Nanobody design against 27-O-demethylrifamycin SV methyltransferase from Chlamydiota

Target sequence: MNSNSENHGLSLISNQEENIYSVGMSTGGIAEIRMARALPNRHILATNIELEGANFAQHQIEQASLSDRIKVKIEDIAKPLPYADESFDFVYARLVLHYLPKPDLQNALQELHRILKSTGRIFVIVRSAACLEAQEGYYNPKNGMTTYTSKNGDTYNRYFHSEDSICDFLKSVGFYIKHIKTYDEQLCIDFQRTKPSNNIDNLIEVYASKSLEKNL

Starting nanobody, numbered sequentially along the chain: QVQLVESGGGLVQAGGSLRLSCAASGFTVSKHSMRWYRQAPGKEREWVAAIYKHRVSTYYADSVKGRFTISRDNAKNTVYLQMNSLKPEDTAVYYCNVVMSVRWGEGIEYWGQGTQVTVSA

Computed backbone of the complex, before any changes:
Amino acid sequence: MNSNSENHGLSLISNQEENIYSVGMSTGGIAEIRMARALPNRHILATNIELEGANFAQHQIEQASLSDRIKVKIEDIAKPLPYADESFDFVYARLVLHYLPKPDLQNALQELHRILKSTGRIFVIVRSAACLEAQEGYYNPKNGMTTYTSKNGDTYNRYFHSEDSICDFLKSVGFYIKHIKTYDEQLCIDFQRTKPSNNIDNLIEVYASKSLEKNL
Amino acid sequence: QVQLVESGGGLVQAGGSLRLSCAASGFTVSKHSMRWYRQAPGKEREWVAAIYKHRVSTYYADSVKGRFTISRDNAKNTVYLQMNSLKPEDTAVYYCNVVMSVRWGEGIEYWGQGTQVTVSA
């Protein structure tokens, strides 16, 4: 089962964009494998904060014979990244930035801006304040996070954005917004994308550039 | 050869100020983002401040915001950390850092030897 937001993001990566930083790599490395297969010389540096998810995705990448072009790392993007300025053509950040409270999000976006080339672009998907969990949880205005507890007693923290809030963050570090869209999507709960979630998520899609691009 | 040399550390009473310097050689500081880190005894090295090459934008860890200021002097090829309103928890070895490209998807981090800052109660 393919994701519409993933299909949109992948369609924005041109054949000129060979070095990709993929933040919070997709379940099972599906998006990263698709990126690599779309262009033979494309290299993807894919990050995950959790070891088990990284190991599963690494196995999938090895089965696809893409280990020479997809590198998996454990990284916390709320901390400074170990990459030089202007190292990447494109940042793919789908369903990851809403885990970061306001100060961490600011720092992460500055680092993503720093590691992008001057012609670089970023794709962002985040959950919106229209999500049911945003309405049912406890909102902390100091850091932007909503805390909610599932019926199982698990506690979750998410920054549920508006279009204005995520765009303001991106602009504050120097990005120029190319488009923004808000739409519903049913996500999957399993690594093989065969089991849809019980919930429909409201998602905000943002596509932005590091440099101001003039119309000619 | 890339080198970073920190200086300006010392012993200071709480509430005091220090200015750290990071003299760079082998590259031009204005062409690279530069960072300060610190490491207290028994703790992991933590990021403190960064200065971005293009906009001269500065960023700080929450624990030092409003008290510390990173700056640079391009003529001296030097980065500074002005530390005000120092607290005992600021006691650490302070390092400056730059990351350079080596190959696809890899950077090499260059570090100085560090300068000790000790803040007494």

All structures and outcomes here are computed predictions, and none has been tested at the bench.

1. Modeling suggests that with V99A the binder loses affinity relative to the starting design, our first incumbent. Val99 in CDR3 rests against the target's loop residues Tyr83 and Ala84. The alanine variant has no reliable placement, so I can only infer that trimming the side chain removes useful nonpolar contact. Val99 stays.

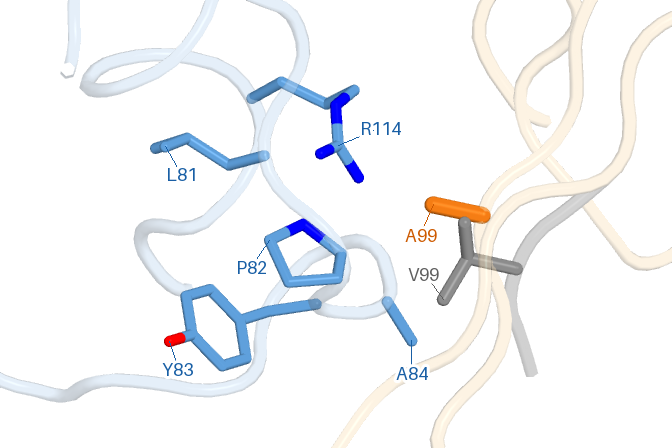
V99A near target Pro82, Tyr83 and Ala84, with the old side chain gray, the new one orange and target residues blue. Throughout, dashed lines are the polar contacts of just the one model drawn; the discussion ignores those that don't recur across predictions.

2. If R35Y/Y52K/K53L/Y59K is made, binding is likely to be far poorer. In CDR1, Arg35 forms a salt bridge with target Glu111 and a hydrogen bond to the Leu81 backbone. In CDR2, Tyr52 lies against target Gln110 and Arg114, Lys53 pairs with Glu86, and Tyr59 hydrogen-bonds to Gln110. The variant cannot be docked with confidence, and no single swap can be blamed. All are dropped.

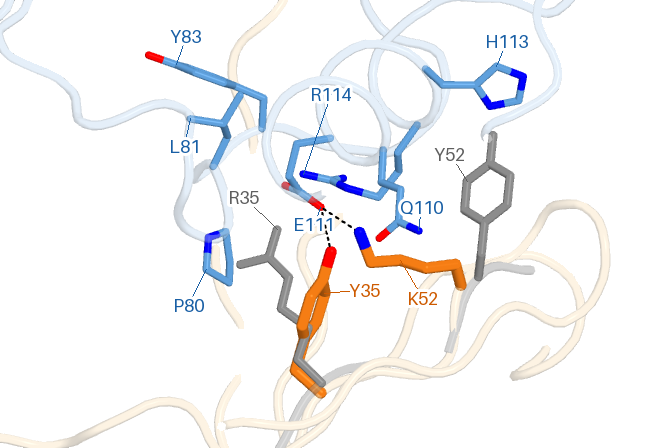
R35Y and Y52K with target Pro80, Leu81, Gln110, Glu111 and Arg114.

3. In the S101V variant, the binder's predicted hold is much weaker. Ser101 in CDR3 only grazes target Ala84 and Ser87, which hardly explains so large a loss. A branched side chain may crowd the loop or alter its shape, but there is no dependable model to check. Ser101 stays.

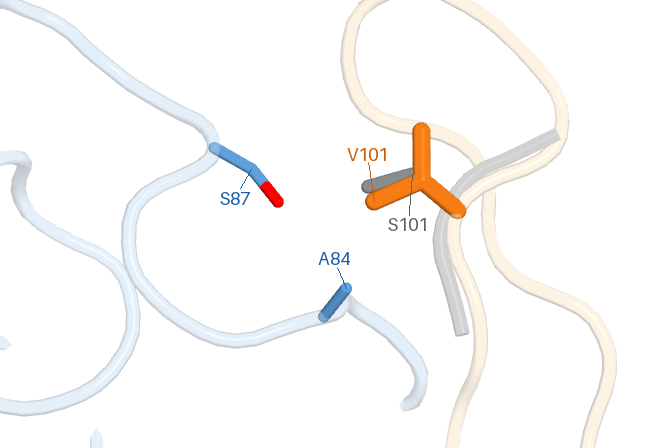
S101V beside target Ala84 and Ser87.

4. The expected effect of K53R on affinity is detrimental. Lys53 lies against the target's acidic Asp85 and Glu86, forming a salt bridge with the latter. Arginine keeps the charge, yet the binding arrangement becomes uncertain. Perhaps its larger guanidinium group fits poorly. The incumbent stands.

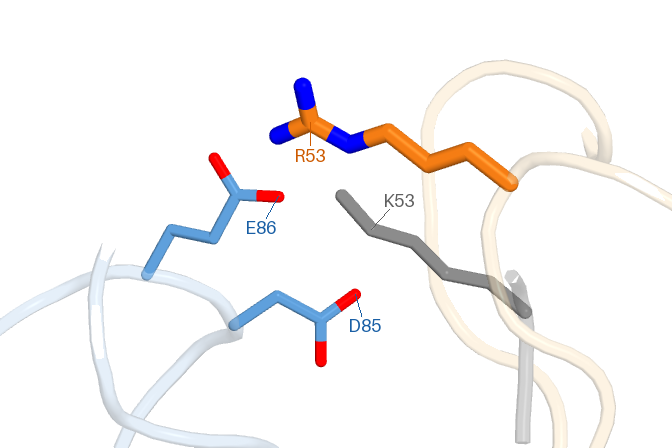
K53R beside target Asp85 and Glu86.

5. Compared with the incumbent, G105F produces tighter predicted binding. Gly105 in CDR3 only brushes target Lys73 and Tyr83, whereas the phenyl ring settles against His43, Ile44, Leu45, Lys71 and Phe88. Binder Val99 also reaches target Pro82, while Trp104 gives up contacts with Asn19 and Ile44. Covering a largely nonpolar patch probably outweighs those losses. This becomes the incumbent.

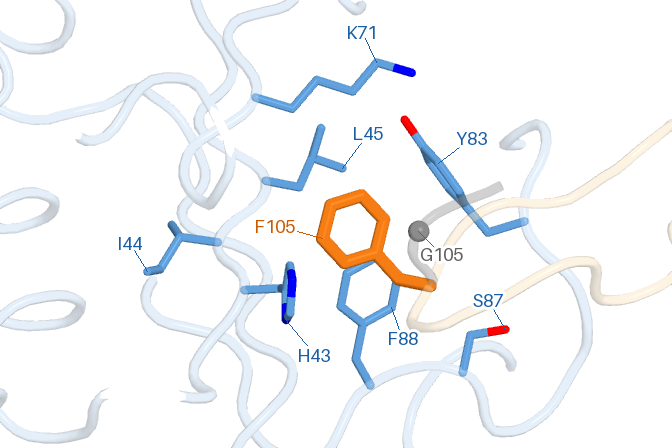
G105F with target His43, Ile44, Leu45, Lys71 and Phe88.

6. F105Y likely makes the binder far looser than the incumbent. Tyrosine adds just a hydroxyl, but it loses target His43, Ile44 and Leu45 and only skims Lys71, Tyr83 and Phe88. My reading is that the patch has neither room nor a suitable partner for a polar tip. Phe105 stays.

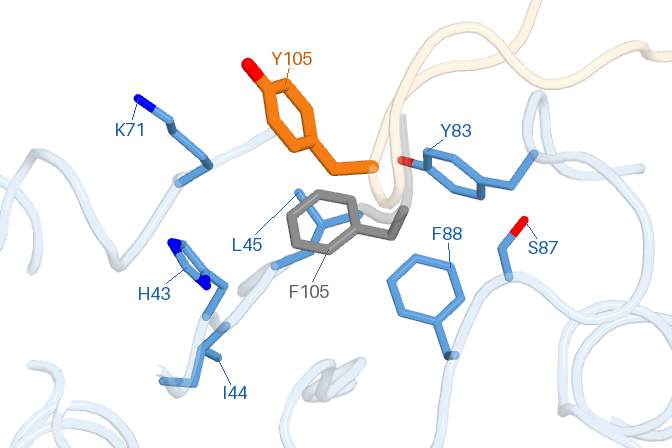
F105Y with target His43, Ile44, Leu45, Lys71, Tyr83 and Phe88.

7. With K53V, modeling suggests the binder gains affinity. The salt bridge to target Glu86 disappears and valine makes only slight contact with Asp85, so the contacts don't explain the gain. Exposed salt bridges often contribute little, and a compact side chain may suit CDR2 better. Val53 joins Phe105 in the incumbent.

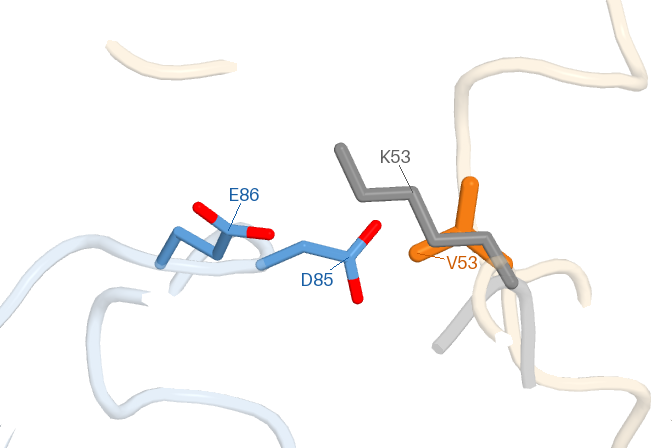
K53V next to target Asp85 and Glu86.

8. If V99A is made on this newer background, binding is expected to be much poorer. Valine spans target Pro82, Tyr83 and Ala84, while alanine keeps only Pro82. The binder shifts: Ser101 gains a hydrogen bond to target Ser87, but Arg35 slips off Pro80, Phe105 leaves Ile44, and Trp104 loses its backbone hydrogen bond to Asn19. Valine seems to help seat the whole interface, and it is kept.

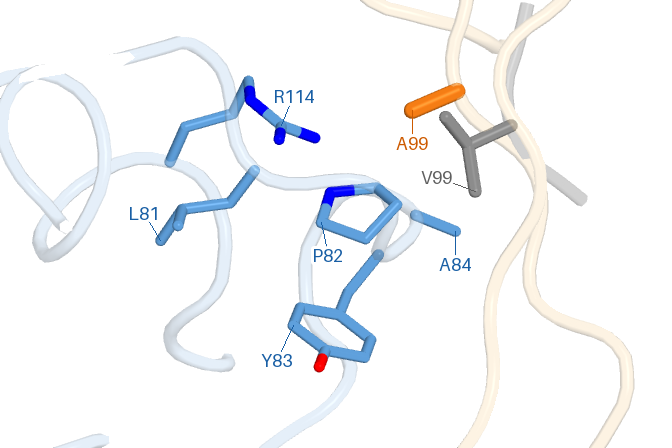
V99A against target Pro82, Tyr83 and Ala84.

9. In the F105L variant, the modelled grip on the target is far weaker. Leucine touches target Asn19 and Phe88 but misses His43, Ile44, Leu45 and Lys71. Binder Trp104 loses its bond to Asn19 and Glu109 leaves target Pro82, although Tyr59 picks up Gln106. Hydrophobicity alone apparently cannot replace the ring, so the swap is dropped.

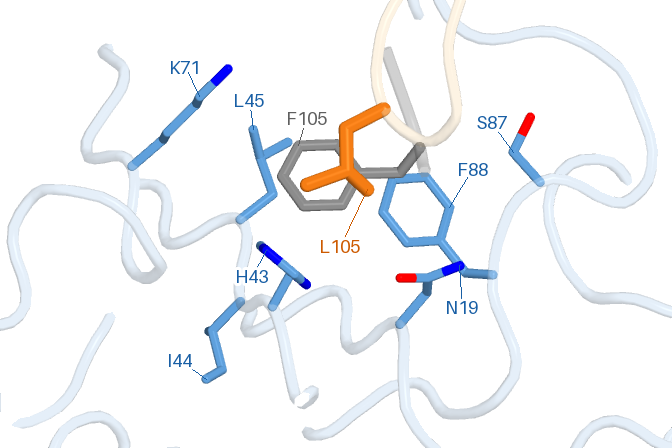
F105L with target Asn19, His43, Ile44, Leu45 and Phe88.

10. For Y59T, essentially no effect on affinity is expected. Threonine still meets the target's helical Gln110, and binder Ser57 gains a hydrogen bond to it. Elsewhere, Phe105 trades target Lys71 for Asn19, framework Tyr37 leaves Pro80, and Trp104 loses its bond to Asn19. Position 59 seems not to need a ring, but with no clear gain the incumbent keeps Tyr59.

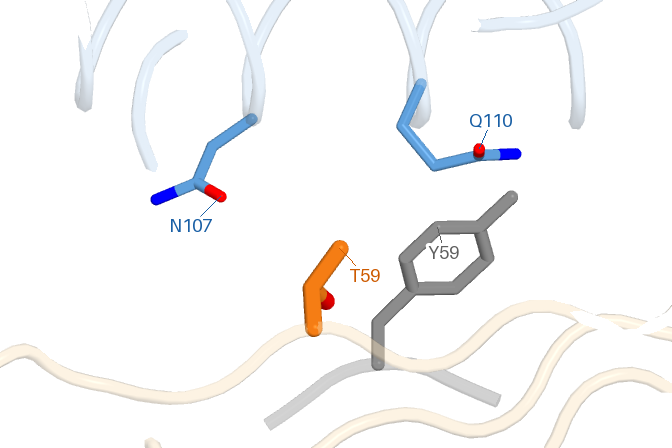
Y59T near target Asn107 and Gln110.

11. R35K produces looser predicted binding than the incumbent. Lysine preserves the contact with target Pro80 and the salt bridge to Glu111, and like arginine it sits near the positive Arg114. What goes missing is the hydrogen bond to the Leu81 backbone. Arginine's branched head probably matters because it can serve both partners at once. Arg35 stays.

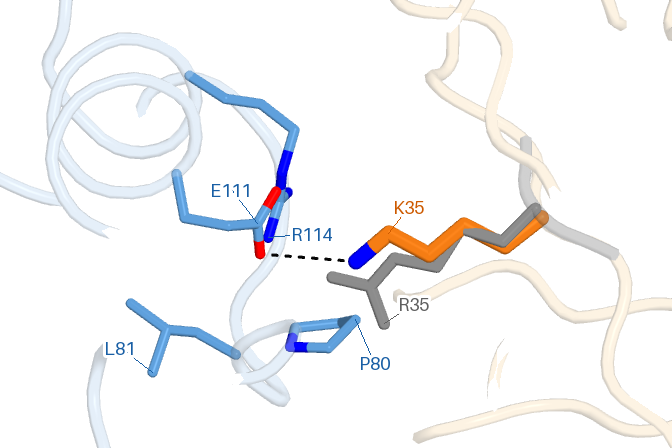
R35K with target Pro80, Leu81, Glu111 and Arg114.

12. Y52E likely makes for a much looser binder. In the incumbent, Tyr52 lies along target Gln110 and Arg114 and hydrogen-bonds to Glu111. The variant's position on the target is unresolved. Glutamate could in principle pair with Arg114, but I suspect that losing the ring and bringing a negative charge near Glu111 cost more. Tyr52 is retained.

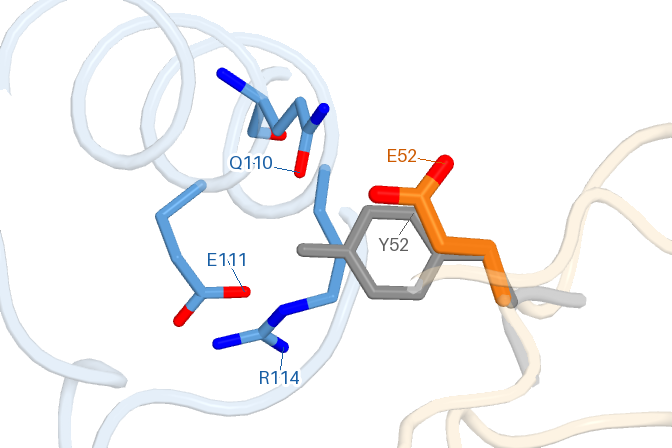
Y52E, laid onto the earlier design's pose, with target Gln110, Glu111 and Arg114.

13. Modeling suggests that F105I costs the binder a great deal of affinity. Isoleucine keeps target Lys71 and Phe88 but not the strand residues His43, Ile44 and Leu45. Binder Tyr59 gains a hydrogen bond to Gln110, while Trp104 loses its bond to Asn19. Tyrosine and leucine missed that same strand, which points to phenylalanine's particular fit. Phe105 remains.

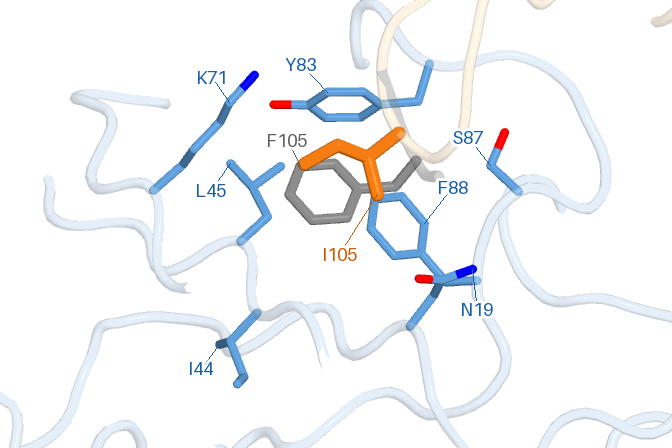
F105I with target Ile44, Leu45, Lys71 and Phe88.

14. If V53E is made, binding will probably be far poorer. Where valine grazes target Asp85, glutamate places a negative charge near both Asp85 and Glu86, and binder Phe105 also loses Lys71. Repulsion is the natural explanation: this acidic loop needs no positive partner here, but seems to resist a negative one. Val53 stays.

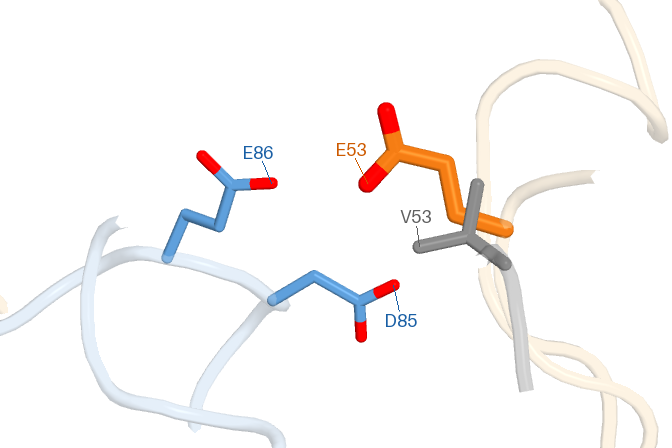
V53E facing target Asp85 and Glu86.

15. In the S33R/Y59L/S101N/F105P variant, the computed hold is much weaker. Ser33 in CDR1 hydrogen-bonds to target Asp85 through both backbone and side chain, Tyr59 contacts Gln110, Ser101 skims Ala84 and Ser87, and Phe105 covers the nonpolar patch. No trustworthy complex emerges. Earlier steps make losing Phe105 a suspect, but the swaps cannot be separated here, and none is kept.

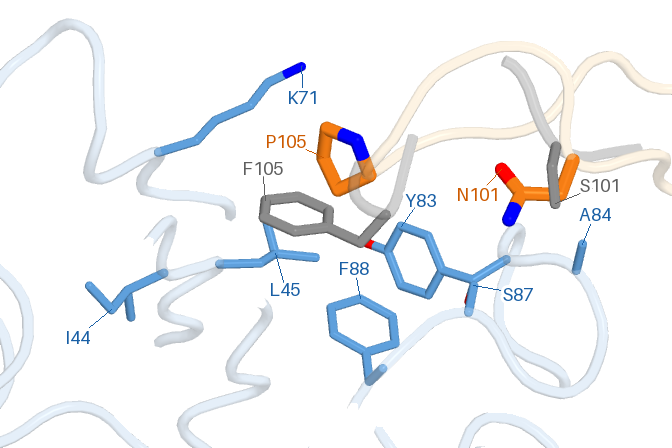
F105P and S101N with target Ile44, Leu45, Ala84, Ser87 and Phe88.

16. The predicted effect of V56D/M100L/S101A/W104G on affinity is beneficial. Position 56 in CDR2 makes no lasting target contact before or after. In CDR3, Leu100 and Ala101 merely brush target Ala84, much like their predecessors, and Gly104 gives up tryptophan's contacts with Asn19 and His43. Meanwhile, binder Arg55 gains a hydrogen bond to target Tyr176, and Phe105 adds Asn19 and Ser87 while leaving Lys71. CDR3 may settle better with less bulk, though no swap can be credited individually. All four enter the incumbent.

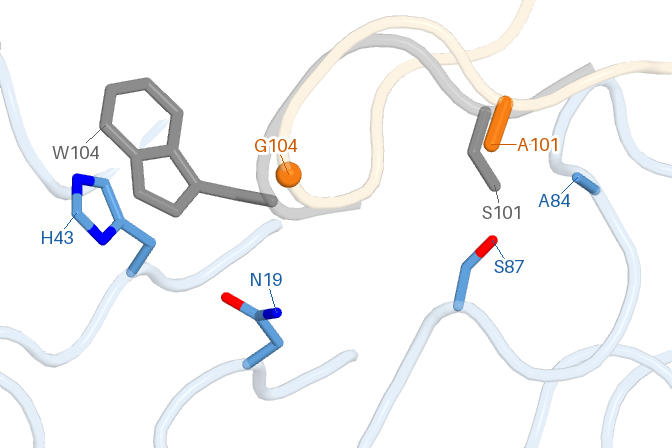
W104G and S101A with target Asn19, His43, Ala84 and Ser87.

17. Against the incumbent, E109Y produces far looser predicted binding. Both side chains at this CDR3 position touch target Pro82, so the visible changes lie elsewhere. Binder Val99 loses Pro82, Val53 loses Asp85, and Arg55 loses its bond to Tyr176, while Tyr59 gains one to Gln110. The bulky ring may nudge the binder out of place. Glu109 stays.

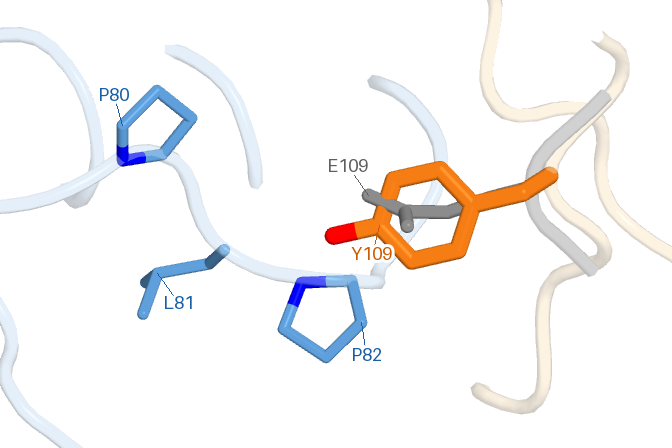
E109Y beside target Pro80, Leu81 and Pro82.

The best design overall is the one from step 16, carrying K53V/V56D/M100L/S101A/W104G/G105F. It is predicted to bind far better than the start, with a confidently modelled interface.

Final sequence: QVQLVESGGGLVQAGGSLRLSCAASGFTVSKHSMRWYRQAPGKEREWVAAIYVHRDSTYYADSVKGRFTISRDNAKNTVYLQMNSLKPEDTAVYYCNVVLAVRGFEGIEYWGQGTQVTVSA

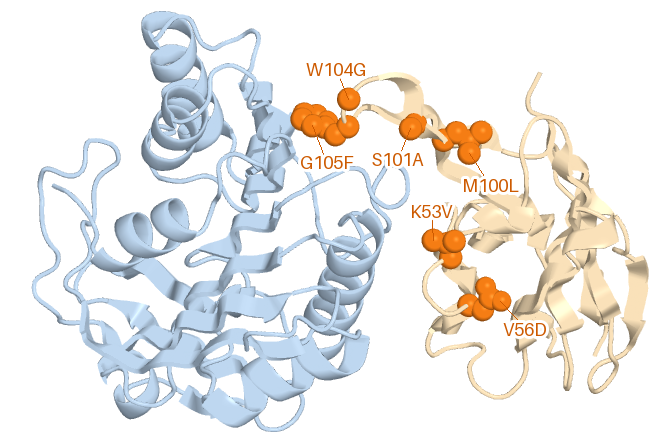
The final complex, with the target pale blue, the binder pale orange and side chains that differ from the start as orange spheres.

So what does this target want? The predictions favor phenylalanine at binder position 105, covering target His43, Ile44, Leu45 and Phe88, and valine at 99, bracing the loop from Pro82 to Ala84. They favor Arg35 linking the target's Leu81 backbone to Glu111, Tyr52 against the helix bearing Gln110 and Arg114, and a compact, neutral valine at 53 beside Asp85. Binder Ser33 and Glu106 also contact target Asp85 and Lys71, respectively, though neither was tested alone. Position 59 tolerates threonine, and Trp104 is dispensable, at least alongside its companion swaps.

The models argue against acidic residues at 52 or 53, alanine at 99, valine at 101 and tyrosine at 109. They also discourage lookalike replacements, namely lysine at 35, arginine for lysine at 53, and tyrosine, leucine or isoleucine at 105. At these positions, exact shape appears to matter beyond charge or hydrophobicity.